# Side-chain replacements in a minibinder against phosphoglycerate mutase

The target was phosphoglycerate mutase from Corynebacterium.

Target sequence: MVHANVYLVRHGETPTTGKVLPGRAPGLHLSARGREQAKEVAAQFSDVHAVYCSPLERTRETAAPLCEKFGLEPVLCDGILEADFGSWTGASLQELSALPEWKVVQQRPSEFRFPGGESFAEMQARVVGALEEIVRRHPGETVVCFSHADPIKAALTHYAGKPLDEFQRAKAAPGSVTRVQL

Starting binder sequence: EPIITQTIEYRSKNDPDPERIRSSTVTIRYERIGGRMVVVEKVAINEDGNEDKDVVIDDRNNVSVYQPVFQ

Folding the sequences together gives this model.
């Protein structure tokens, strides 16, 4: 059996981390701490065969030091984009946490769709599908995928065999590197 | 069957320095047994290379620490 070593990296800290749901809005860049986290990520790897990256600025910036270290061009991958938050894009987490819908997001994510955006189930299927395609292309190889908190948590929940409603218990800190051997 | 490895940072309840940040590497190994995905190994290893007794992995395989810290 030939295992792929997939590393899921959440982009580094941005100025809005913990405050706003930025979603897929353009123009959000790493903070100074986020740029240091990107260098720390690159330092953790001694051998990398391929890099896949969500096309957003913050994920590309987080991937850049590792790509430079190994002379790789990142493959831009829409399948590992942040969830489409629809009309909640850019909204304050403090304001959102006061909404009745926030309880569904936290307690029953399998029943929730962002207004005008994705459901968590659609987001999970998209991310898992992309990761499985990547695995097929890289048997026995080390692949690093730069993505976002919700996609990474959804993937980890899937591979752990846990129901989607437990997805909020999974952890993916800014700049974190999670190894998933498949 | 998947093996998932993740490093977490936390403050320990039992540390004489309450501001000290500790790190633990948690590995969970899964196997398919009888058509179900089953955890067959779970371990948390501290920075010294020993089992980290400050990390609790419960019956649903959720990882918890006293005060988690994001990087």
């Amino acid at each position: 059996m030939v295992h792929a070593n997939v590393y899921l990296v959440r982009h580094g800290e941005t100025p809005t981390t913990g405050k706003v749901l930025p979603g897929r809005a353009p123009g959000l860049h790493l903070s100074a701490r986020g740029r240091e986290q990107a260098k720390e990520v690159a330092a953790q790897f001694s051998d990398v065969h391929a890099v896949y990256c969500s096309p957003l600025e913050r994920t590309r910036e987080t991937a850049a030091p590792l790509c430079e270290k190994f002379g790789l061009e990142p493959v831009l991958c829409d399948g590992i984009l942040e969830a489409d938050f629809g009309s909640w894009t850019g909204a304050s987490l403090q304001e959102l946490s006061a909404l009745p819908e926030w309880k569904v997001v936290q307690q029953r994510p399998s029943e929730f769709r962002f207004p005008g955006g994705e459901s968590f189930a659609e987001m999970q299927a998209r991310v898992v599908g992309a990761l499985e395609e990547i695995v097929r292309r890289h048997p026995g190889e080390t692949v690093v995928c730069f993505s976002h908190a919700d996609p990474i948590k959804a993937a980890l929940t899937h591979y752990a065999g846990k129901p989607l409603d437990e997805f909020q218990r999974a952890k993916a800190a800014p700049g974190s590197v999670t190894r998933v051997q498949l | 069957e998947p093996i998932i490895t993740q490093t977490i940072e936390y403050r320990s309840k039992n540390d004489p320095d309450p501001e000290r940040i500790r790190s633990s590497t948690v590995t969970i190994r899964y196997e398919r047994i009888g058509g179900r995905m089953v955890v067959v190994e779970k371990v948390a290893i501290n920075e010294d290379g020993n089992e980290d007794k400050d990390v609790v992995i419960d019956d649903r395989n959720n990882v918890s620490v006293y005060q988690p810290v994001f990087q």

All structures and effects described here were computed from models of the binding interface, not measured.

## Candidate 1: Y30→D

The replacement Y30→D, in the binder's second strand, had a strongly negative predicted effect. The tyrosine had rested against A160 in a target helix, whereas the aspartate variant could not be placed reliably on the target. A short, charged side chain was probably a poor substitute for a ring covering a nonpolar spot. The starting design remained the parent sequence.

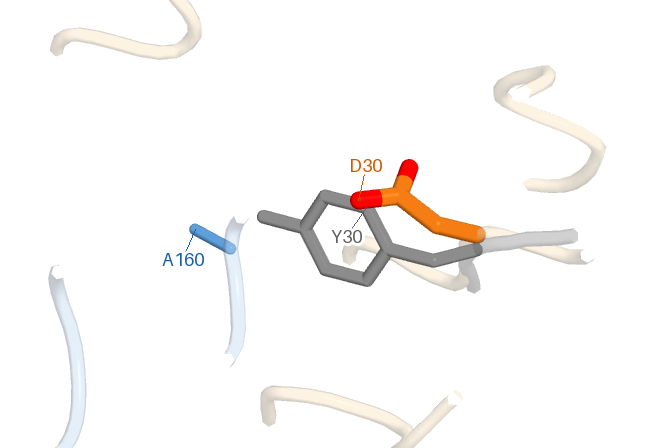
Y30→D near target A160, with the variant laid onto the earlier design's pose, the old side chain in gray, the new one in orange and the target residue in blue. Each close-up shows one of several predicted models, with close polar atoms joined by dashes; the discussion ignores those that don't recur across predictions.

## Candidate 2: P2→V

With P2→V in the first strand, predicted affinity increased greatly. Proline had contacted target Y159 and L182, while valine kept only L182 in this model. Elsewhere, binder M37 met target A160 and binder F70 met target A172, although binder I4 lost target Y159.

The local contacts did not explain so large a gain, but the backbone may have. Proline lacks an amide hydrogen and fits strands poorly, whereas valine favors them, so it could have steadied the pairing of neighboring binder I3 with target Q181. P2→V was carried forward.

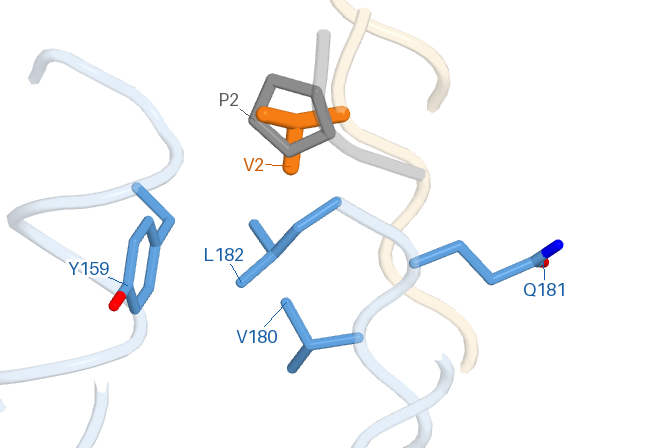
P2→V with target Y159, V180, Q181 and L182.

## Candidate 3: E1→L and I4→V

Combining E1→L at the N-terminus with I4→V in the first strand gave a candidate that ranked lower than the parent sequence. Position 1 only grazed the target with either side chain. Isoleucine at position 4 had leaned on L156 in a target helix, which the shorter valine scarcely reached. Binder F70 also lost target A172, while binder Q71 gained a backbone hydrogen bond to target Q37.

Looser hydrophobic packing at position 4 was a plausible cause, though the replacements were not tested separately. Neither was kept.

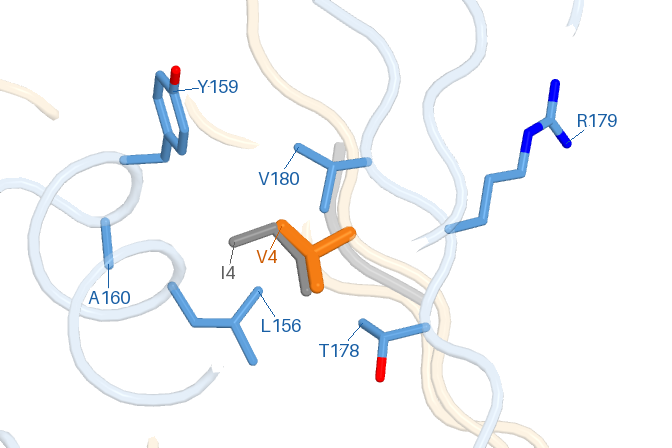
I4→V with target L156, Y159, A160, T178, R179 and V180.

## Candidate 4: N61→G

The predicted effect of N61→G, in the fifth strand, was positive. Asparagine had made a backbone hydrogen bond to target K162, which glycine only brushed, and binder F70 lost contact with target A172 and P174. These losses could not account for an improvement. Glycine, with no side chain and more backbone freedom, may have relieved local strain. N61→G joined the parent sequence.

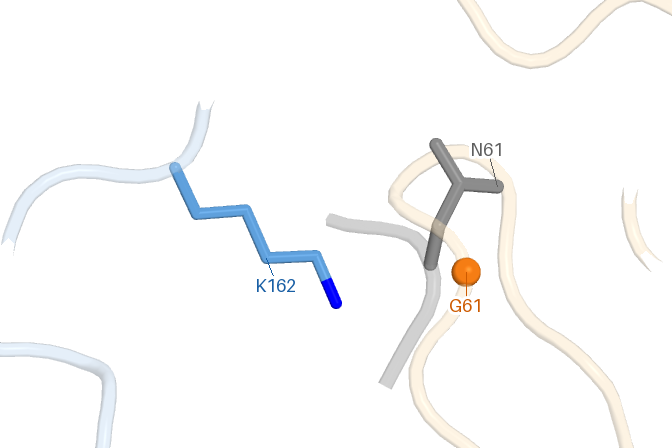
N61→G beside target K162.

## Candidate 5: E1→M and N62→Y

Predicted affinity increased when E1→M was paired with N62→Y in the fifth strand. Methionine, like glutamate before it, made only glancing contact near target Q181 and L182. At position 62, asparagine had hydrogen-bonded to target K162. Tyrosine instead lay against target K162, E166 and R169 and hydrogen-bonded to E166.

Tyrosine can suit such a charged patch because its ring covers the nonpolar stems of long side chains while its hydroxyl meets a polar tip. That made N62→Y the likelier contributor, although no candidate isolated it. Both replacements were carried forward.

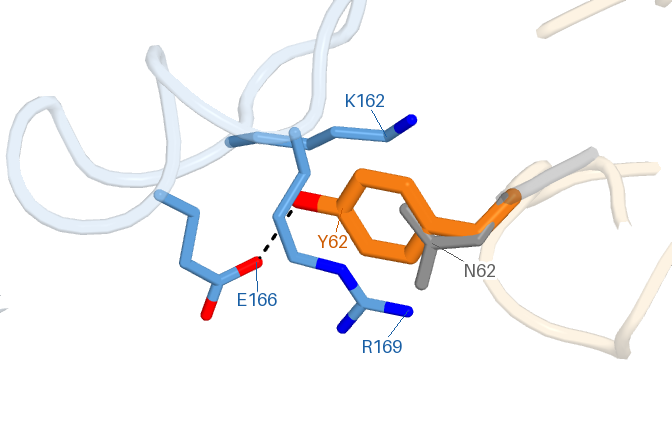
N62→Y with target K162, E166 and R169.

## Candidate 6: Q6→I and G61→A

The candidate carrying Q6→I and G61→A ranked far lower. In the first strand, glutamine had hydrogen-bonded to target T178 and to the backbone of target K171. Isoleucine still touched T178, but its nonpolar side chain could form neither bond. Alanine at position 61, like glycine, hardly met target K162, and binder I4 gained a contact with target V180.

The lost hydrogen bonds probably mattered, though giving up glycine may have added to the cost. The parent sequence was retained.

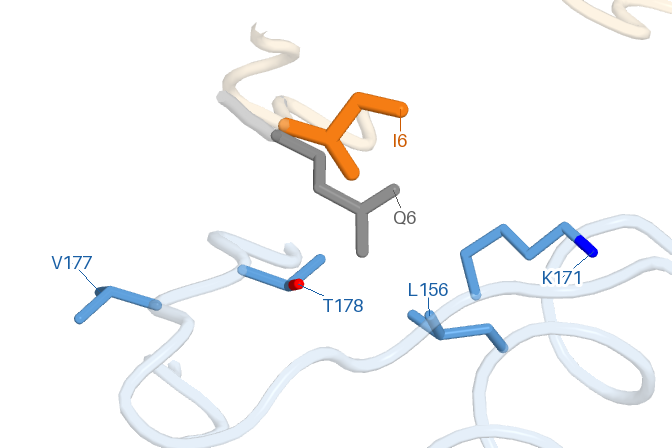
Q6→I with target L156, K171, V177 and T178.

## Candidate 7: E51→T

E51→T left predicted affinity essentially unchanged. Neither residue at this binder loop position made lasting contact with the target, which probably explained why removing the charge mattered so little. The replacement was not kept.

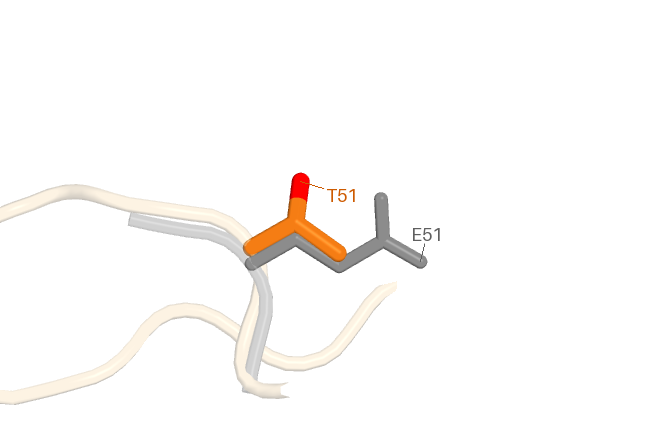
E51→T, with no target residue close enough to be drawn.

## Candidate 8: Y30→K and Y62→H

Together, Y30→K and Y62→H decreased predicted affinity sharply. Lysine kept the contact with target A160 and hydrogen-bonded to its backbone, but brought a positive charge close to target K162. Histidine touched and hydrogen-bonded to target R169, giving up tyrosine's contacts with target K162 and E166. Binder I4 shifted from target L156 to A160, and binder R60 lost both its backbone bond to target K162 and its closeness to target R169.

Charge repulsion and reduced coverage of the charged patch could each have contributed. Both tyrosines stayed in the parent sequence.

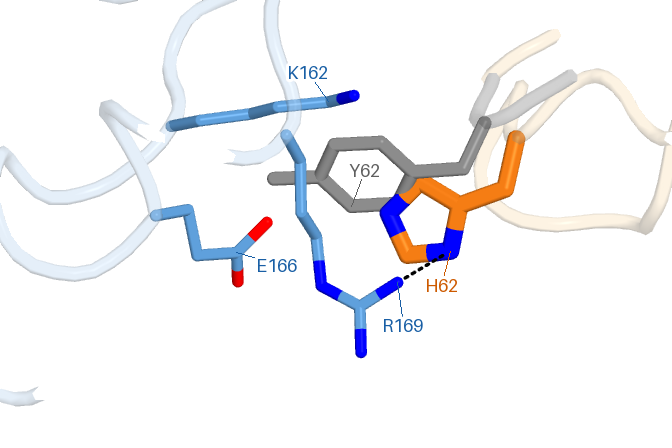
Y62→H with target K162, E166 and R169.

## Candidate 9: G61→Q

On its own, G61→Q had a negative predicted effect. Both residues only skimmed target K162, so the contacts offered no explanation. Glycine had now outranked both asparagine and glutamine, consistent with a need for flexibility or minimal bulk at this position, and it was retained.

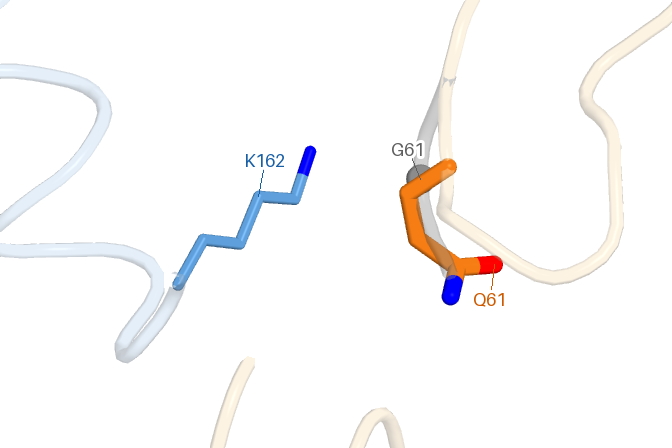
G61→Q beside target K162.

## Candidate 10: F70→M

With F70→M in the binder's C-terminal loop, the candidate ranked about level with the parent sequence. In the parent's model, phenylalanine lay across target loop residues A172, A173 and P174, whereas methionine only brushed A173. The ring's contacts apparently contributed little. F70→M was not adopted.

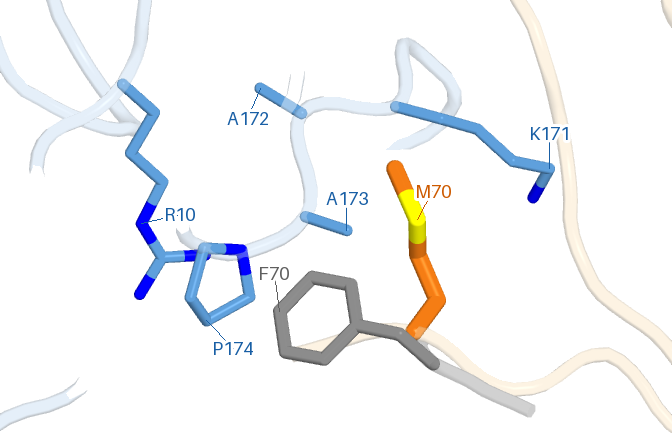
F70→M with target R10, K171, A172, A173 and P174.

## Candidate 11: F70→L

The predicted effect of F70→L was neutral. Leucine lost the ring's contacts with target A172, A173 and P174 and formed no stable ones of its own. A residue near a chain end can be mobile, so its packing in a model may overstate its importance. The parent sequence stayed as it was.

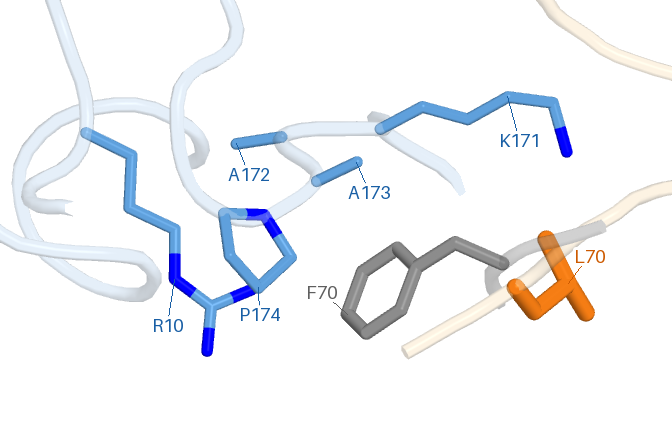
F70→L with target R10, K171, A172, A173 and P174.

## Candidate 12: R60→D

Reversing a loop charge with R60→D made no appreciable difference to predicted affinity. Arginine had formed a salt bridge with target E166 while sitting near the like-charged target R169. Aspartate formed a salt bridge with target K162 instead and preserved the backbone hydrogen bond to it. Because this patch offered both charges, one pairing probably substituted for the other. R60 was retained.

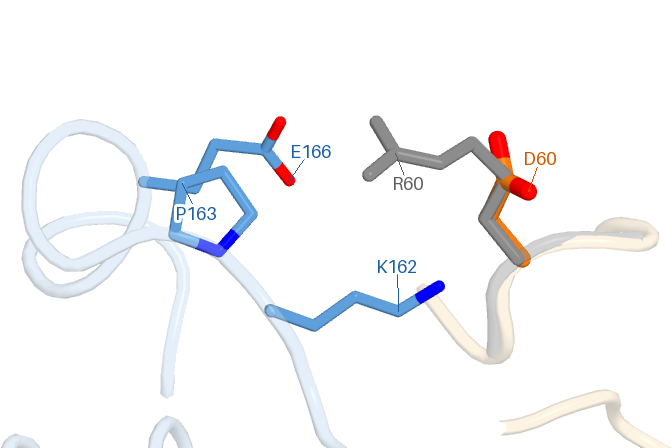
R60→D with target K162, P163 and E166.

## Candidate 13: I3→L and D58→A

Predicted affinity decreased with I3→L and D58→A. Leucine preserved isoleucine's packing and backbone-to-backbone hydrogen bond with target Q181. In the fourth strand, aspartate had lightly touched target R169, while alanine made no persistent contact.

These small changes did not clearly explain the result. Leucine's weaker preference for strands, or a lost attraction between binder D58 and target R169, might have been responsible. Neither replacement was carried forward.

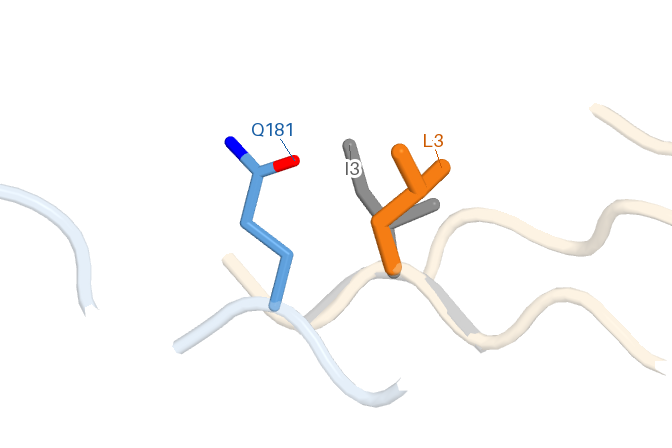
I3→L beside target Q181.

## Candidate 14: M1→N and V2→Y

M1→N combined with V2→Y ranked lower than the parent sequence. Position 1 remained at the fringe of the interface, near target Q181. Valine had contacted target Y159 and L182 in this parent, and tyrosine reached target A160 and V180 as well.

Broader contact therefore did not ensure a better prediction. The ring may have fitted less comfortably than compact valine, although an effect of M1→N could not be excluded. Both replacements were set aside.

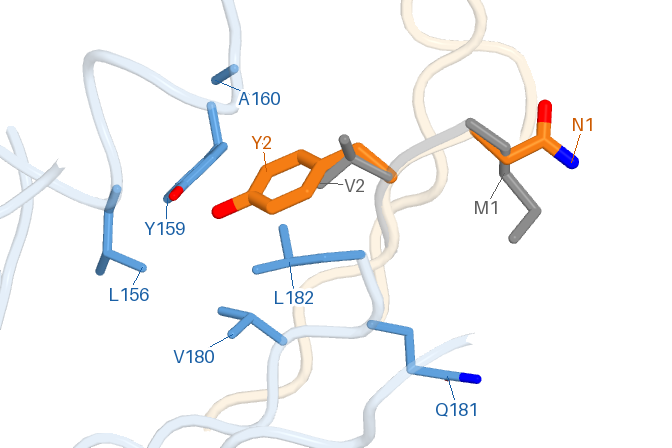
V2→Y and M1→N with target L156, Y159, A160, V180, Q181 and L182.

## Candidate 15: F70→V

After F70→V, predicted affinity stayed about the same. Valine did not maintain phenylalanine's contacts with target A172, A173 and P174. As with methionine and leucine, releasing this target loop seemed to cost little. The replacement was not kept.

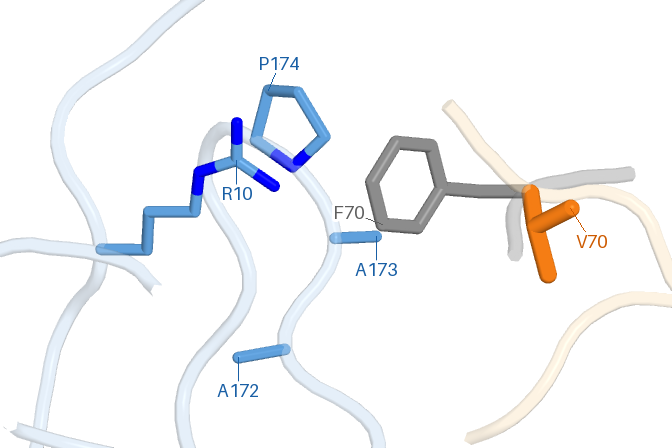
F70→V with target R10, A172, A173 and P174.

## The final design

Candidate 5 was the best overall. It carried E1→M, P2→V, N61→G and N62→Y, ranked far higher than the start, and had a confidently predicted interface.

Final binder sequence: MVIITQTIEYRSKNDPDPERIRSSTVTIRYERIGGRMVVVEKVAINEDGNEDKDVVIDDRGYVSVYQPVFQ

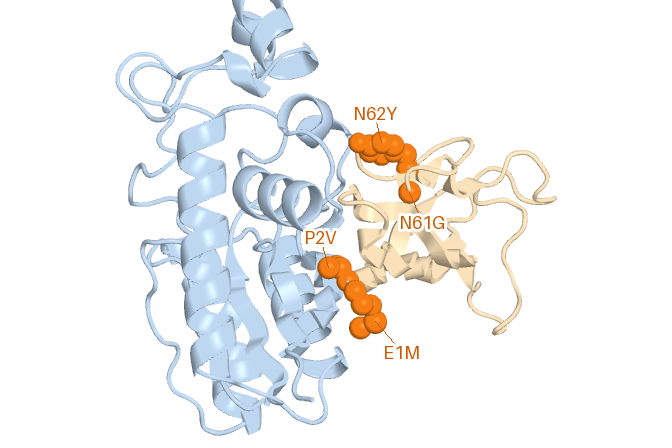
The whole final complex, with the target in pale blue, the binder in pale orange and the side chains that differ from the start as orange spheres.

## What the predictions favored

The predictions favored a binder whose first strand paired with a target strand, through backbone bonds from binder I3 and T5 to target Q181 and R179. The preferred side chains there were a compact valine at position 2 against target Y159 and L182, an isoleucine at position 4 reaching target L156, and a hydrogen-bonding glutamine at position 6 facing target K171 and T178.

Beyond that strand, binder Y30 and M37 covered target A160, binder Y62 spanned target K162, E166 and R169, and glycine was preferred at binder position 61. Support for binder positions 3, 4, 6 and 62 came only from paired replacements and was less certain. Binder positions 51 and 70 tolerated the replacements tried, and position 60 accepted either charge.

On the binder, the predictions argued against proline at position 2, aspartate at 30, and asparagine or glutamine at 61. More tentatively, they disfavored a bulky ring at 2, a shorter side chain at 4, a nonpolar one at 6, lysine at 30 and a smaller ring at 62.